# Design review: a nanobody against a MIP18 family-like domain-containing protein

Target, MIP18 family-like domain-containing protein: MTQPSDHGIAAPTTMILHGEVRSIDQFAEDEAALMEAIIAGLRTVTDPEIPVNIYDLGLIYRIELKDDGVVEIDMTLTAPGCPVAGQMLGWVQQAVGVVEGVSDVKMKLVFDPPWDKSRMSDEVQLELGLI

Starting nanobody (numbered sequentially, as is the target): QVQLVESGGGLVQAGGSLRLSCAASGRTDDIFLMGWFRQAPGKEREFVAVVYWDDDSTDYAHSVKGRFTISRDNAKNTVYLQMNSLKPEDTAVYYCAVFLFAGDPDDNEYWGQGTQVTVSS

Predicted starting complex, target first:
Amino acid sequence: MTQPSDHGIAAPTTMILHGEVRSIDQFAEDEAALMEAIIAGLRTVTDPEIPVNIYDLGLIYRIELKDDGVVEIDMTLTAPGCPVAGQMLGWVQQAVGVVEGVSDVKMKLVFDPPWDKSRMSDEVQLELGLI
Amino acid sequence: QVQLVESGGGLVQAGGSLRLSCAASGRTDDIFLMGWFRQAPGKEREFVAVVYWDDDSTDYAHSVKGRFTISRDNAKNTVYLQMNSLKPEDTAVYYCAVFLFAGDPDDNEYWGQGTQVTVSS
């Protein structure tokens, strides 16, 4: 039996359902499954500079589920000047857009608060040699 | 390829105002945002303000909200940063940046050379 190897996401993604911030345990069963599928899709997208998926890297600041299957995602970069920002947005749109129940994905590249490595778990930072 | 031309920096007293401009030329059909970042001596580059090309929405760093306004000239690929109520801590080199949708990884964001803003007390 494999347990998750981190002690939770070091900087949690804000999850919004129907305009209100909610924890996943407050979702109906089908909405929770949808959010988990979206997160699984995000975990297939890897930052080209740091070999960690963008969800575990802490780049996803907000996921909002709208009533009509529209998903809004606020995402940041590890630093201003990341050379692949436009490509990463496209990769995220594709990875989330194929999830059953998602009708549209609206991406926003945000810069506040700035990302830093503390958004990764200590285990991920050790694997990367940052601590 | 996008080229950026910045102007408007300078020396100003605390409480004063400056207006920066940044004009983009070249491949501008793929812009998804333009904005301003700044770097003070000994500090990392930080976000200041952005305008999104698809819906003209804007966002600001917490430290400048209410004092700075980013705007876009619809007839030109030009953004402006109106900086009011300037404080000494706003002293920095201000960089214009443009981010493009998809393309060559080496060609999807561009930065200006920077313009110095110095706010004296």

All structures and binding changes here are computed predictions, not experimental observations.

## 1. Y52R

All told, the Y52R variant is predicted to bind the target far more weakly than the starting design, which remains the incumbent, or best design so far. The binder's Tyr52, in CDR2, rests against Lys108 on a target strand and hydrogen-bonds to the backbone of the neighbouring Leu109. With arginine, no reliable complex emerges. A flexible, positively charged side chain is plausibly a poor substitute for a flat ring beside a lysine.

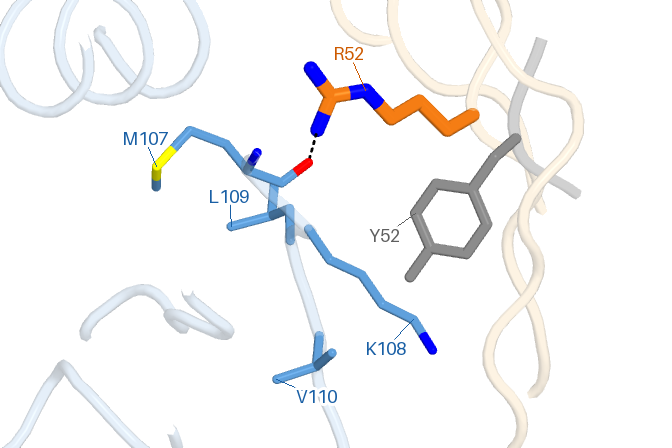
Y52R beside target Lys108 and Leu109, with the old side chain in gray, the new one in orange and target residues in blue. Dashes in these pictures mark polar contacts in a single prediction; some don't hold up in repeat predictions, and the text doesn't count them.

## 2. F99G

In terms of predicted binding, F99G is a step backward from the incumbent. Phe99, in the binder's CDR3, lies against the target's helical Ala85 and strand residue Leu109. Glycine removes the side chain, and the placement of the binder becomes uncertain. The likely costs are an uncovered hydrophobic patch and a floppier loop.

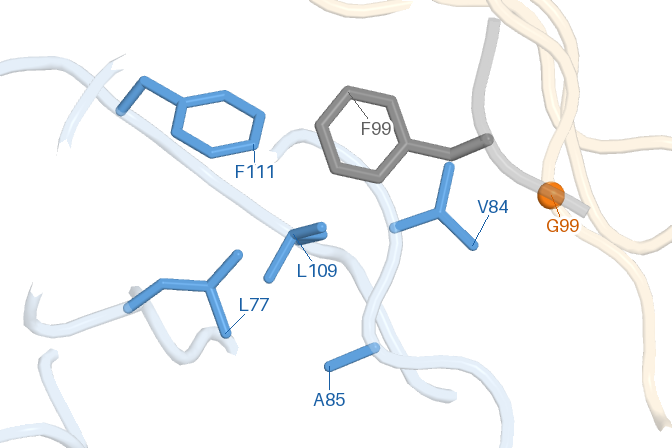
F99G with target Ala85, Leu109 and Phe111.

## 3. E109V

The E109V variant gains a great deal of predicted affinity and becomes the incumbent. The binder's Glu109, in CDR3, presses against Pro83 in a target loop, whereas valine only brushes Cys82, Pro83 and Ala85. Next door, the binder's Asn108 gains a main-chain hydrogen bond with target Pro83 and another bond to the backbone of Gln87.

Valine's own contacts seem too light to explain the gain. More probably, removing a carboxylate from a largely nonpolar surface avoids the cost of stripping away its water and lets CDR3 settle against the target backbone.

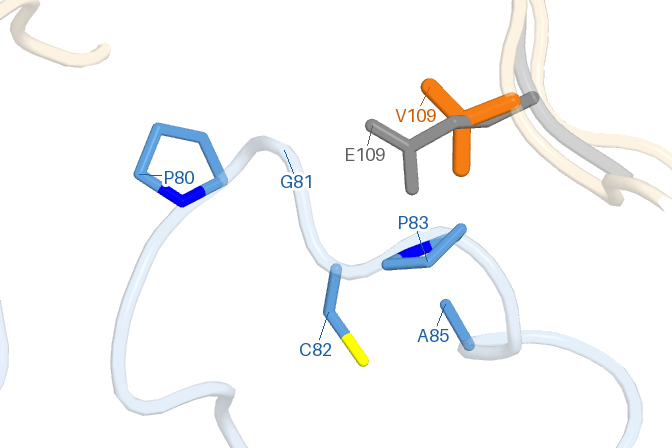
E109V with target Cys82, Pro83 and Ala85.

## 4. F99L

All told, the F99L variant is expected to bind much more weakly than the incumbent, in which Phe99 reaches target Phe111 as well as Ala85 and Leu109. Leucine keeps only Ala85. The binder's Phe32 also loses target Leu109, and its Asn108 loses hydrogen bonds to the backbone of Pro83 and Gly86. Hydrophobicity alone appears insufficient: the ring probably spans the patch and supports the surrounding loops.

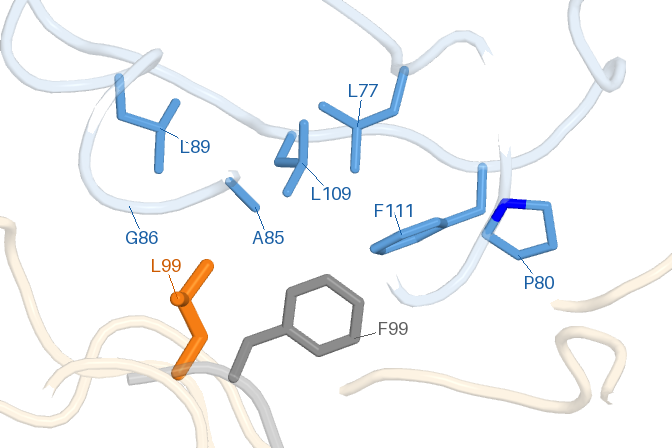
F99L with target Ala85, Leu109 and Phe111.

## 5. Y52V+F99W+D107R

For predicted binding, Y52V+F99W+D107R is a long step backward from the incumbent. No dependable pose is found, so there are no new contacts to inspect. Valine lacks the hydroxyl and reach of Tyr52, tryptophan may be too bulky for the space Phe99 fills, and arginine reverses the charge of the binder's Asp107, a CDR3 residue that grazes target Pro83. Any of these could contribute.

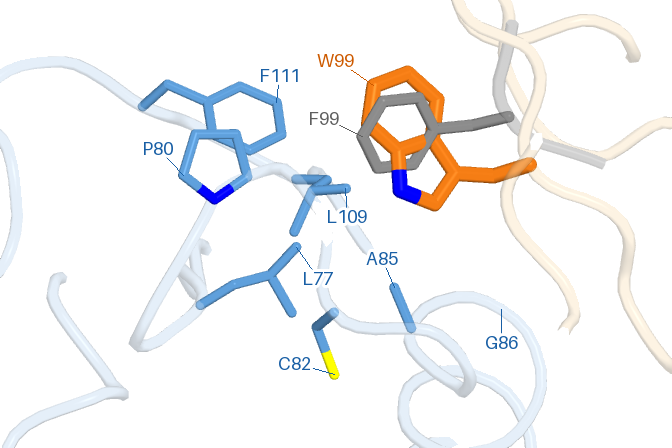
F99W with target Ala85, Leu109 and Phe111.

## 6. Y52H+S57K+A102V

The Y52H+S57K+A102V variant keeps roughly the same predicted affinity, and the incumbent stays. His52 preserves the hydrogen bond to the target's Leu109 backbone and lies against both Lys108 and Leu109, suggesting that another polar ring can stand in for tyrosine. In CDR2, Ser57 only skims target Lys108. Lys57 packs against it and forms a salt bridge with target Glu72, but also approaches the like-charged Arg62. In CDR3, Val102 touches target Gly86 and Gln87 more lightly than alanine does.

Elsewhere, the binder's Asp54 and Asp55 form salt bridges with target Lys108, and Val50 meets target Phe111. Against this, Phe32 loses target Leu109 and Leu33 loses target Phe111. The gains and losses may simply cancel.

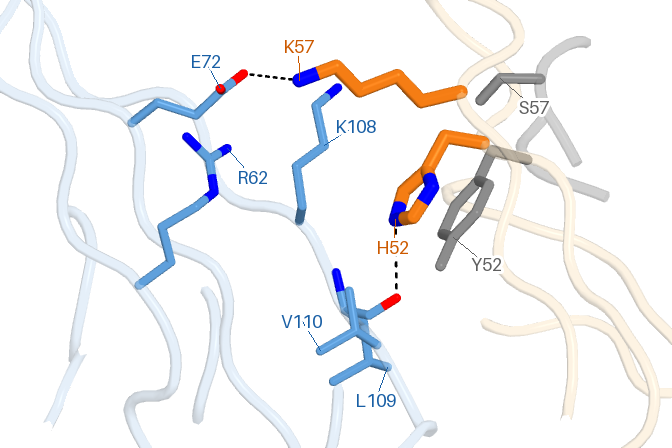
Y52H+S57K with target Arg62, Glu72, Lys108 and Leu109.

## 7. F32Y+Y52L+D104T

All told, the F32Y+Y52L+D104T variant binds far more weakly in the prediction and is set aside. In CDR1, Tyr32 retains phenylalanine's contacts with target Leu89 and Leu109 and adds a hydrogen bond to the Leu109 backbone. Leu52, however, cannot make the bond that Tyr52 makes to that residue, and scarcely reaches Lys108. Thr104 in CDR3 grazes target Gln87, where aspartate has no lasting contact, and Val50 again meets target Phe111. The loss of the polar ring at 52 is the likeliest cause, though it is not isolated.

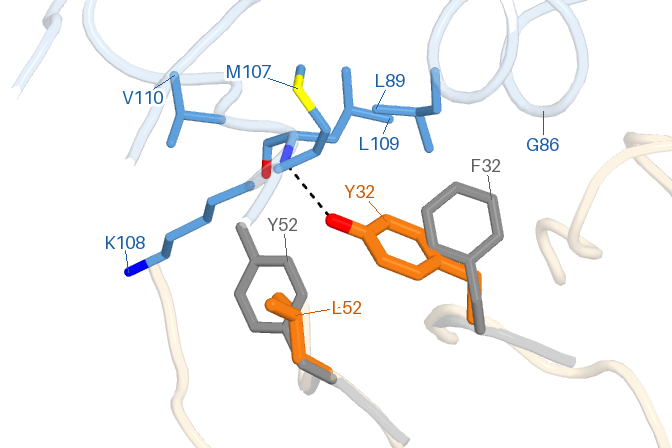
F32Y+Y52L with target Leu89, Lys108 and Leu109.

## 8. F99P

In terms of expected binding, F99P falls far behind the incumbent. Phenylalanine's contacts with target Ala85, Leu109 and Phe111 give way to a complex that cannot be placed with confidence. Proline is nonpolar but short, and it constrains the backbone, so it may both vacate the patch and distort the base of CDR3.

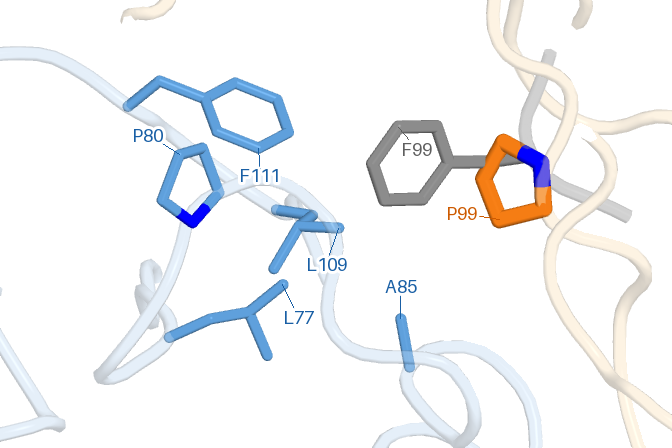
F99P with target Ala85, Leu109 and Phe111.

## 9. S57W

The S57W variant loses predicted affinity and is not kept. Tryptophan turns serine's glancing contact with target Lys108 into packing against Lys108 and Val110, while the binder's Val50 picks up target Phe111. These added contacts do not explain the loss, and they show that touching more of the target need not improve a design.

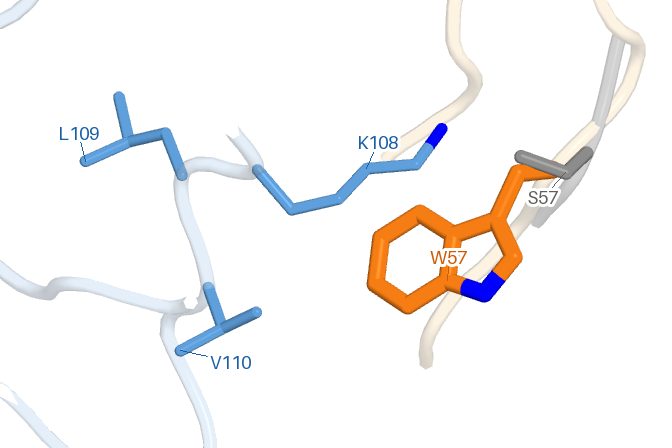
S57W with target Lys108 and Val110.

## 10. F32H+L33V+A102S

All told, the F32H+L33V+A102S variant is predicted to bind more strongly, and it becomes the incumbent. His32 keeps phenylalanine's contacts with target Leu89 and Leu109, adds Lys108, and hydrogen-bonds to the Leu109 backbone. Its CDR1 neighbour Val33, shorter than leucine, gives up target Leu109 but holds Phe111. Where Ala102 rests on target Gly86 and Gln87, Ser102 makes a main-chain hydrogen bond with Gln87.

The binder's Phe101 now reaches target Leu89 and Met107, and Val50 reaches target Phe111, although Asn108 loses its main-chain bond with target Pro83. His32 and Tyr52 both engage the backbone of the same strand residue, which may help secure the binder. Still, the credit belongs to the mutations as a set.

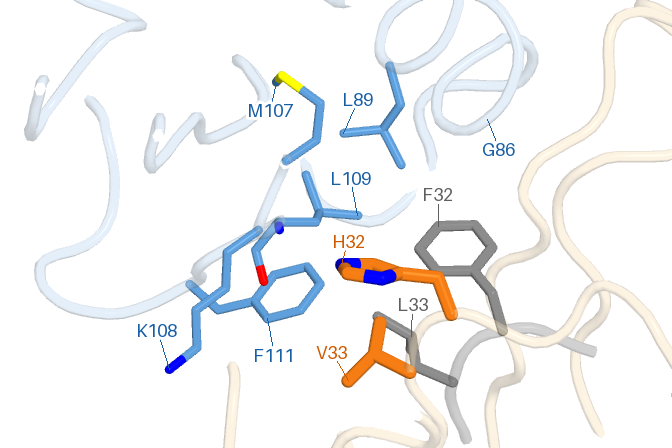
F32H+L33V with target Leu89, Lys108, Leu109 and Phe111.

## 11. H32A+S57W+F99I

Predicted binding for H32A+S57W+F99I is a major step down from the incumbent. Ala32 has no stable contact with the target, forfeiting histidine's packing and hydrogen bond. Ile99, like leucine earlier, holds only target Ala85, and Trp57 again lies on target Lys108 and Val110. The binder's Val33, Phe47 and Phe101 lose target Phe111, Asp112 and Met107, respectively.

The binder's Asp59 gains a hydrogen bond to the target's Phe111 backbone, and Lys65 a salt bridge with Asp112. These apparently cannot make up for the lost ring contacts.

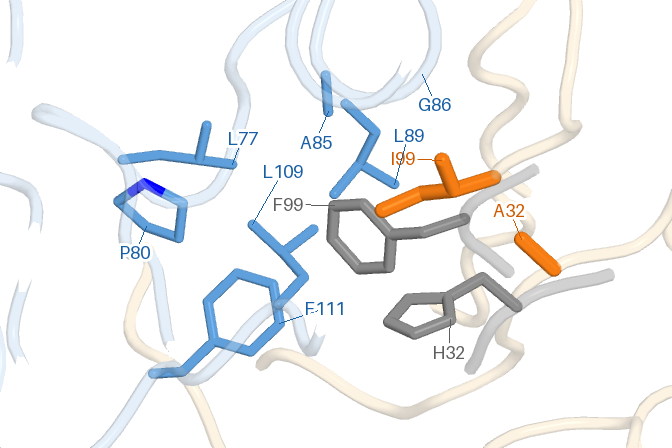
F99I+H32A with target Ala85, Leu89, Leu109 and Phe111.

## 12. F99D

The F99D variant loses much of its predicted affinity, leaving the incumbent in place. No trustworthy pose results. Aspartate would put a short, charged side chain where phenylalanine meets target Ala85, Leu109 and Phe111, whose side chains offer a carboxylate no partner.

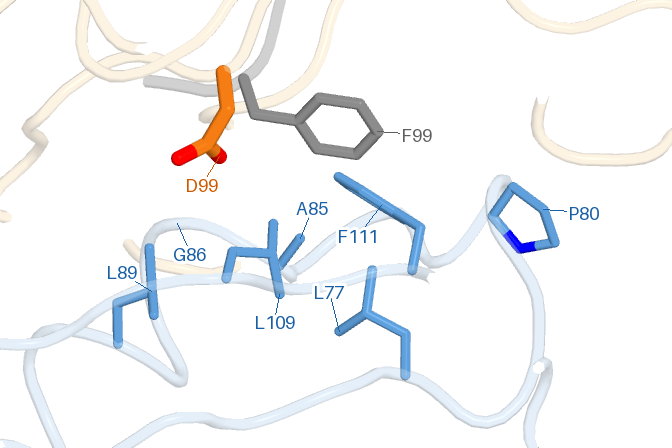
F99D, laid onto the earlier design's pose, with target Ala85, Leu109 and Phe111.

## 13. Y52P

All told, the Y52P variant is computed to bind much more weakly than the incumbent. Pro52 makes no sustained contact, giving up both target Lys108 and the bond to the Leu109 backbone. The binder's His32 loses its own bond to that backbone, while Val33 and Phe101 lose target Phe111 and Met107. Asp59 does gain a bond to the target's Phe111 backbone. Such widespread change suggests that Tyr52 helps position the other loops, or that proline distorts CDR2.

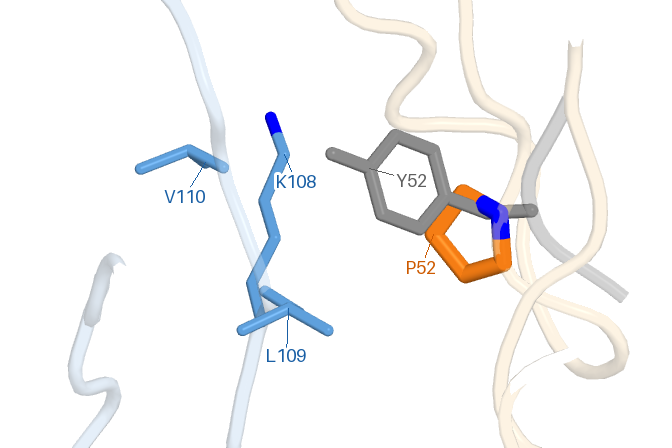
Y52P with target Lys108, Leu109 and Val110.

## 14. Y52H+F99N+N108T

In terms of predicted binding, Y52H+F99N+N108T is a large step backward from the incumbent. His52 again preserves tyrosine's contacts, but the small, polar Asn99 retains only target Leu109. In the incumbent, the binder's Asn108 lies against target Val84 and Gly86 and hydrogen-bonds to the backbone of Ala85 and Gly86, at the start of the helix. Thr108 still touches Gly86 but bonds to the Pro83 backbone instead.

New contacts from the binder's Asp55 and Ser57 to target Lys108, and from Val33 to target Leu109, do not compensate. Since histidine appears tolerated in variant 6, the CDR3 mutations are the likelier causes.

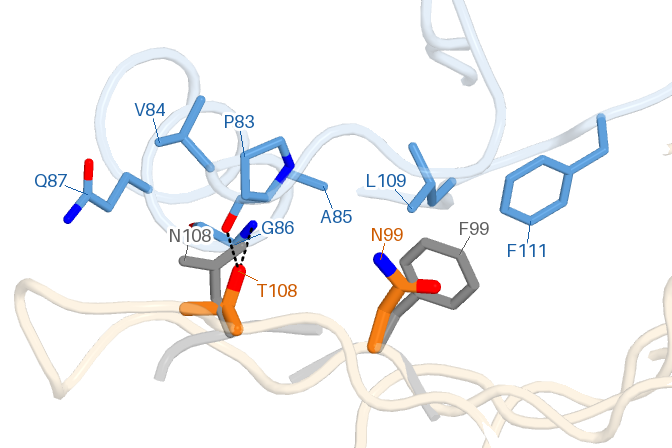
N108T+F99N with target Pro83, Val84, Ala85, Gly86 and Leu109.

## 15. F99M+S102Y+N108K

The F99M+S102Y+N108K variant suffers a large drop in predicted affinity and is not carried forward. Met99 touches target Ala85, Gly86 and Leu109 but misses Phe111. Tyr102 lacks serine's main-chain bond with target Gln87 and finds no steady replacement. The binder's new Lys108 merely skims target Pro83, without asparagine's bonds to the helix, and Pro105 loses target Gln87. The longer side chains may keep CDR3 from lying close to the helix, though their effects cannot be separated.

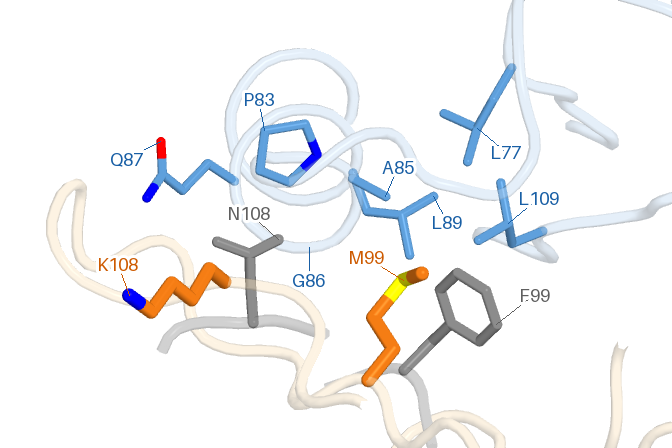
F99M+N108K with target Pro83, Ala85, Gly86 and Leu109.

## Final design

The best design is variant 10, which carries F32H+L33V+A102S+E109V. It is predicted to bind far more strongly than the starting nanobody, with a confidently modelled interface.

Final sequence: QVQLVESGGGLVQAGGSLRLSCAASGRTDDIHVMGWFRQAPGKEREFVAVVYWDDDSTDYAHSVKGRFTISRDNAKNTVYLQMNSLKPEDTAVYYCAVFLFSGDPDDNVYWGQGTQVTVSS

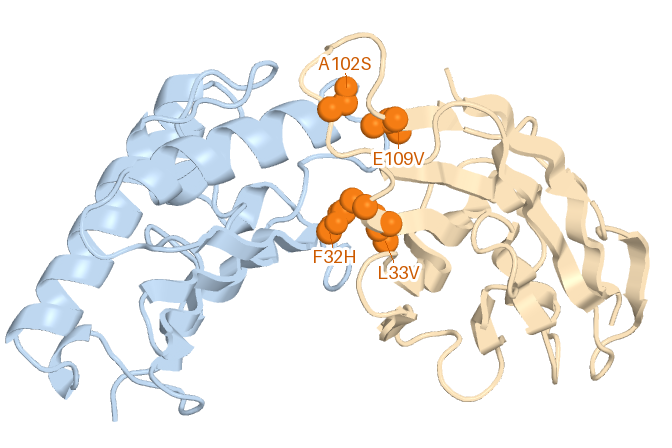
The whole final complex, with the target in pale blue, the binder in pale orange and side chains that differ from the start as orange spheres.

## What this target wants

The predictions favor phenylalanine at binder position 99, spanning target Ala85, Leu109 and Phe111. Every variant that replaces it fares worse, although tryptophan, isoleucine, asparagine and methionine appear only in combinations. Around it, the binder's Val33, Phe37, Phe47 and Val50 cover target Phe111, Phe37 and Trp111 meet target Pro80, and Phe101 lies on target Leu89 and Met107.

Along the target strand, they favor polar rings that pack against Lys108 and hydrogen-bond to the Leu109 backbone. That means tyrosine, or possibly histidine, at binder position 52, and histidine at 32, with the latter supported only as part of a set.

Near the target's Pro83 loop and helix, they favor uncharged, compact CDR3 residues: valine in place of glutamate at 109, which is the clearest single gain, and, less certainly, Asn108 and Ser102 bonding to the target backbone.

They argue against losing the ring at binder position 52 or 99, placing charge or proline at either, and putting tryptophan at 57. Extra salt bridges or packing at the periphery do not rescue the variants that give up these central contacts.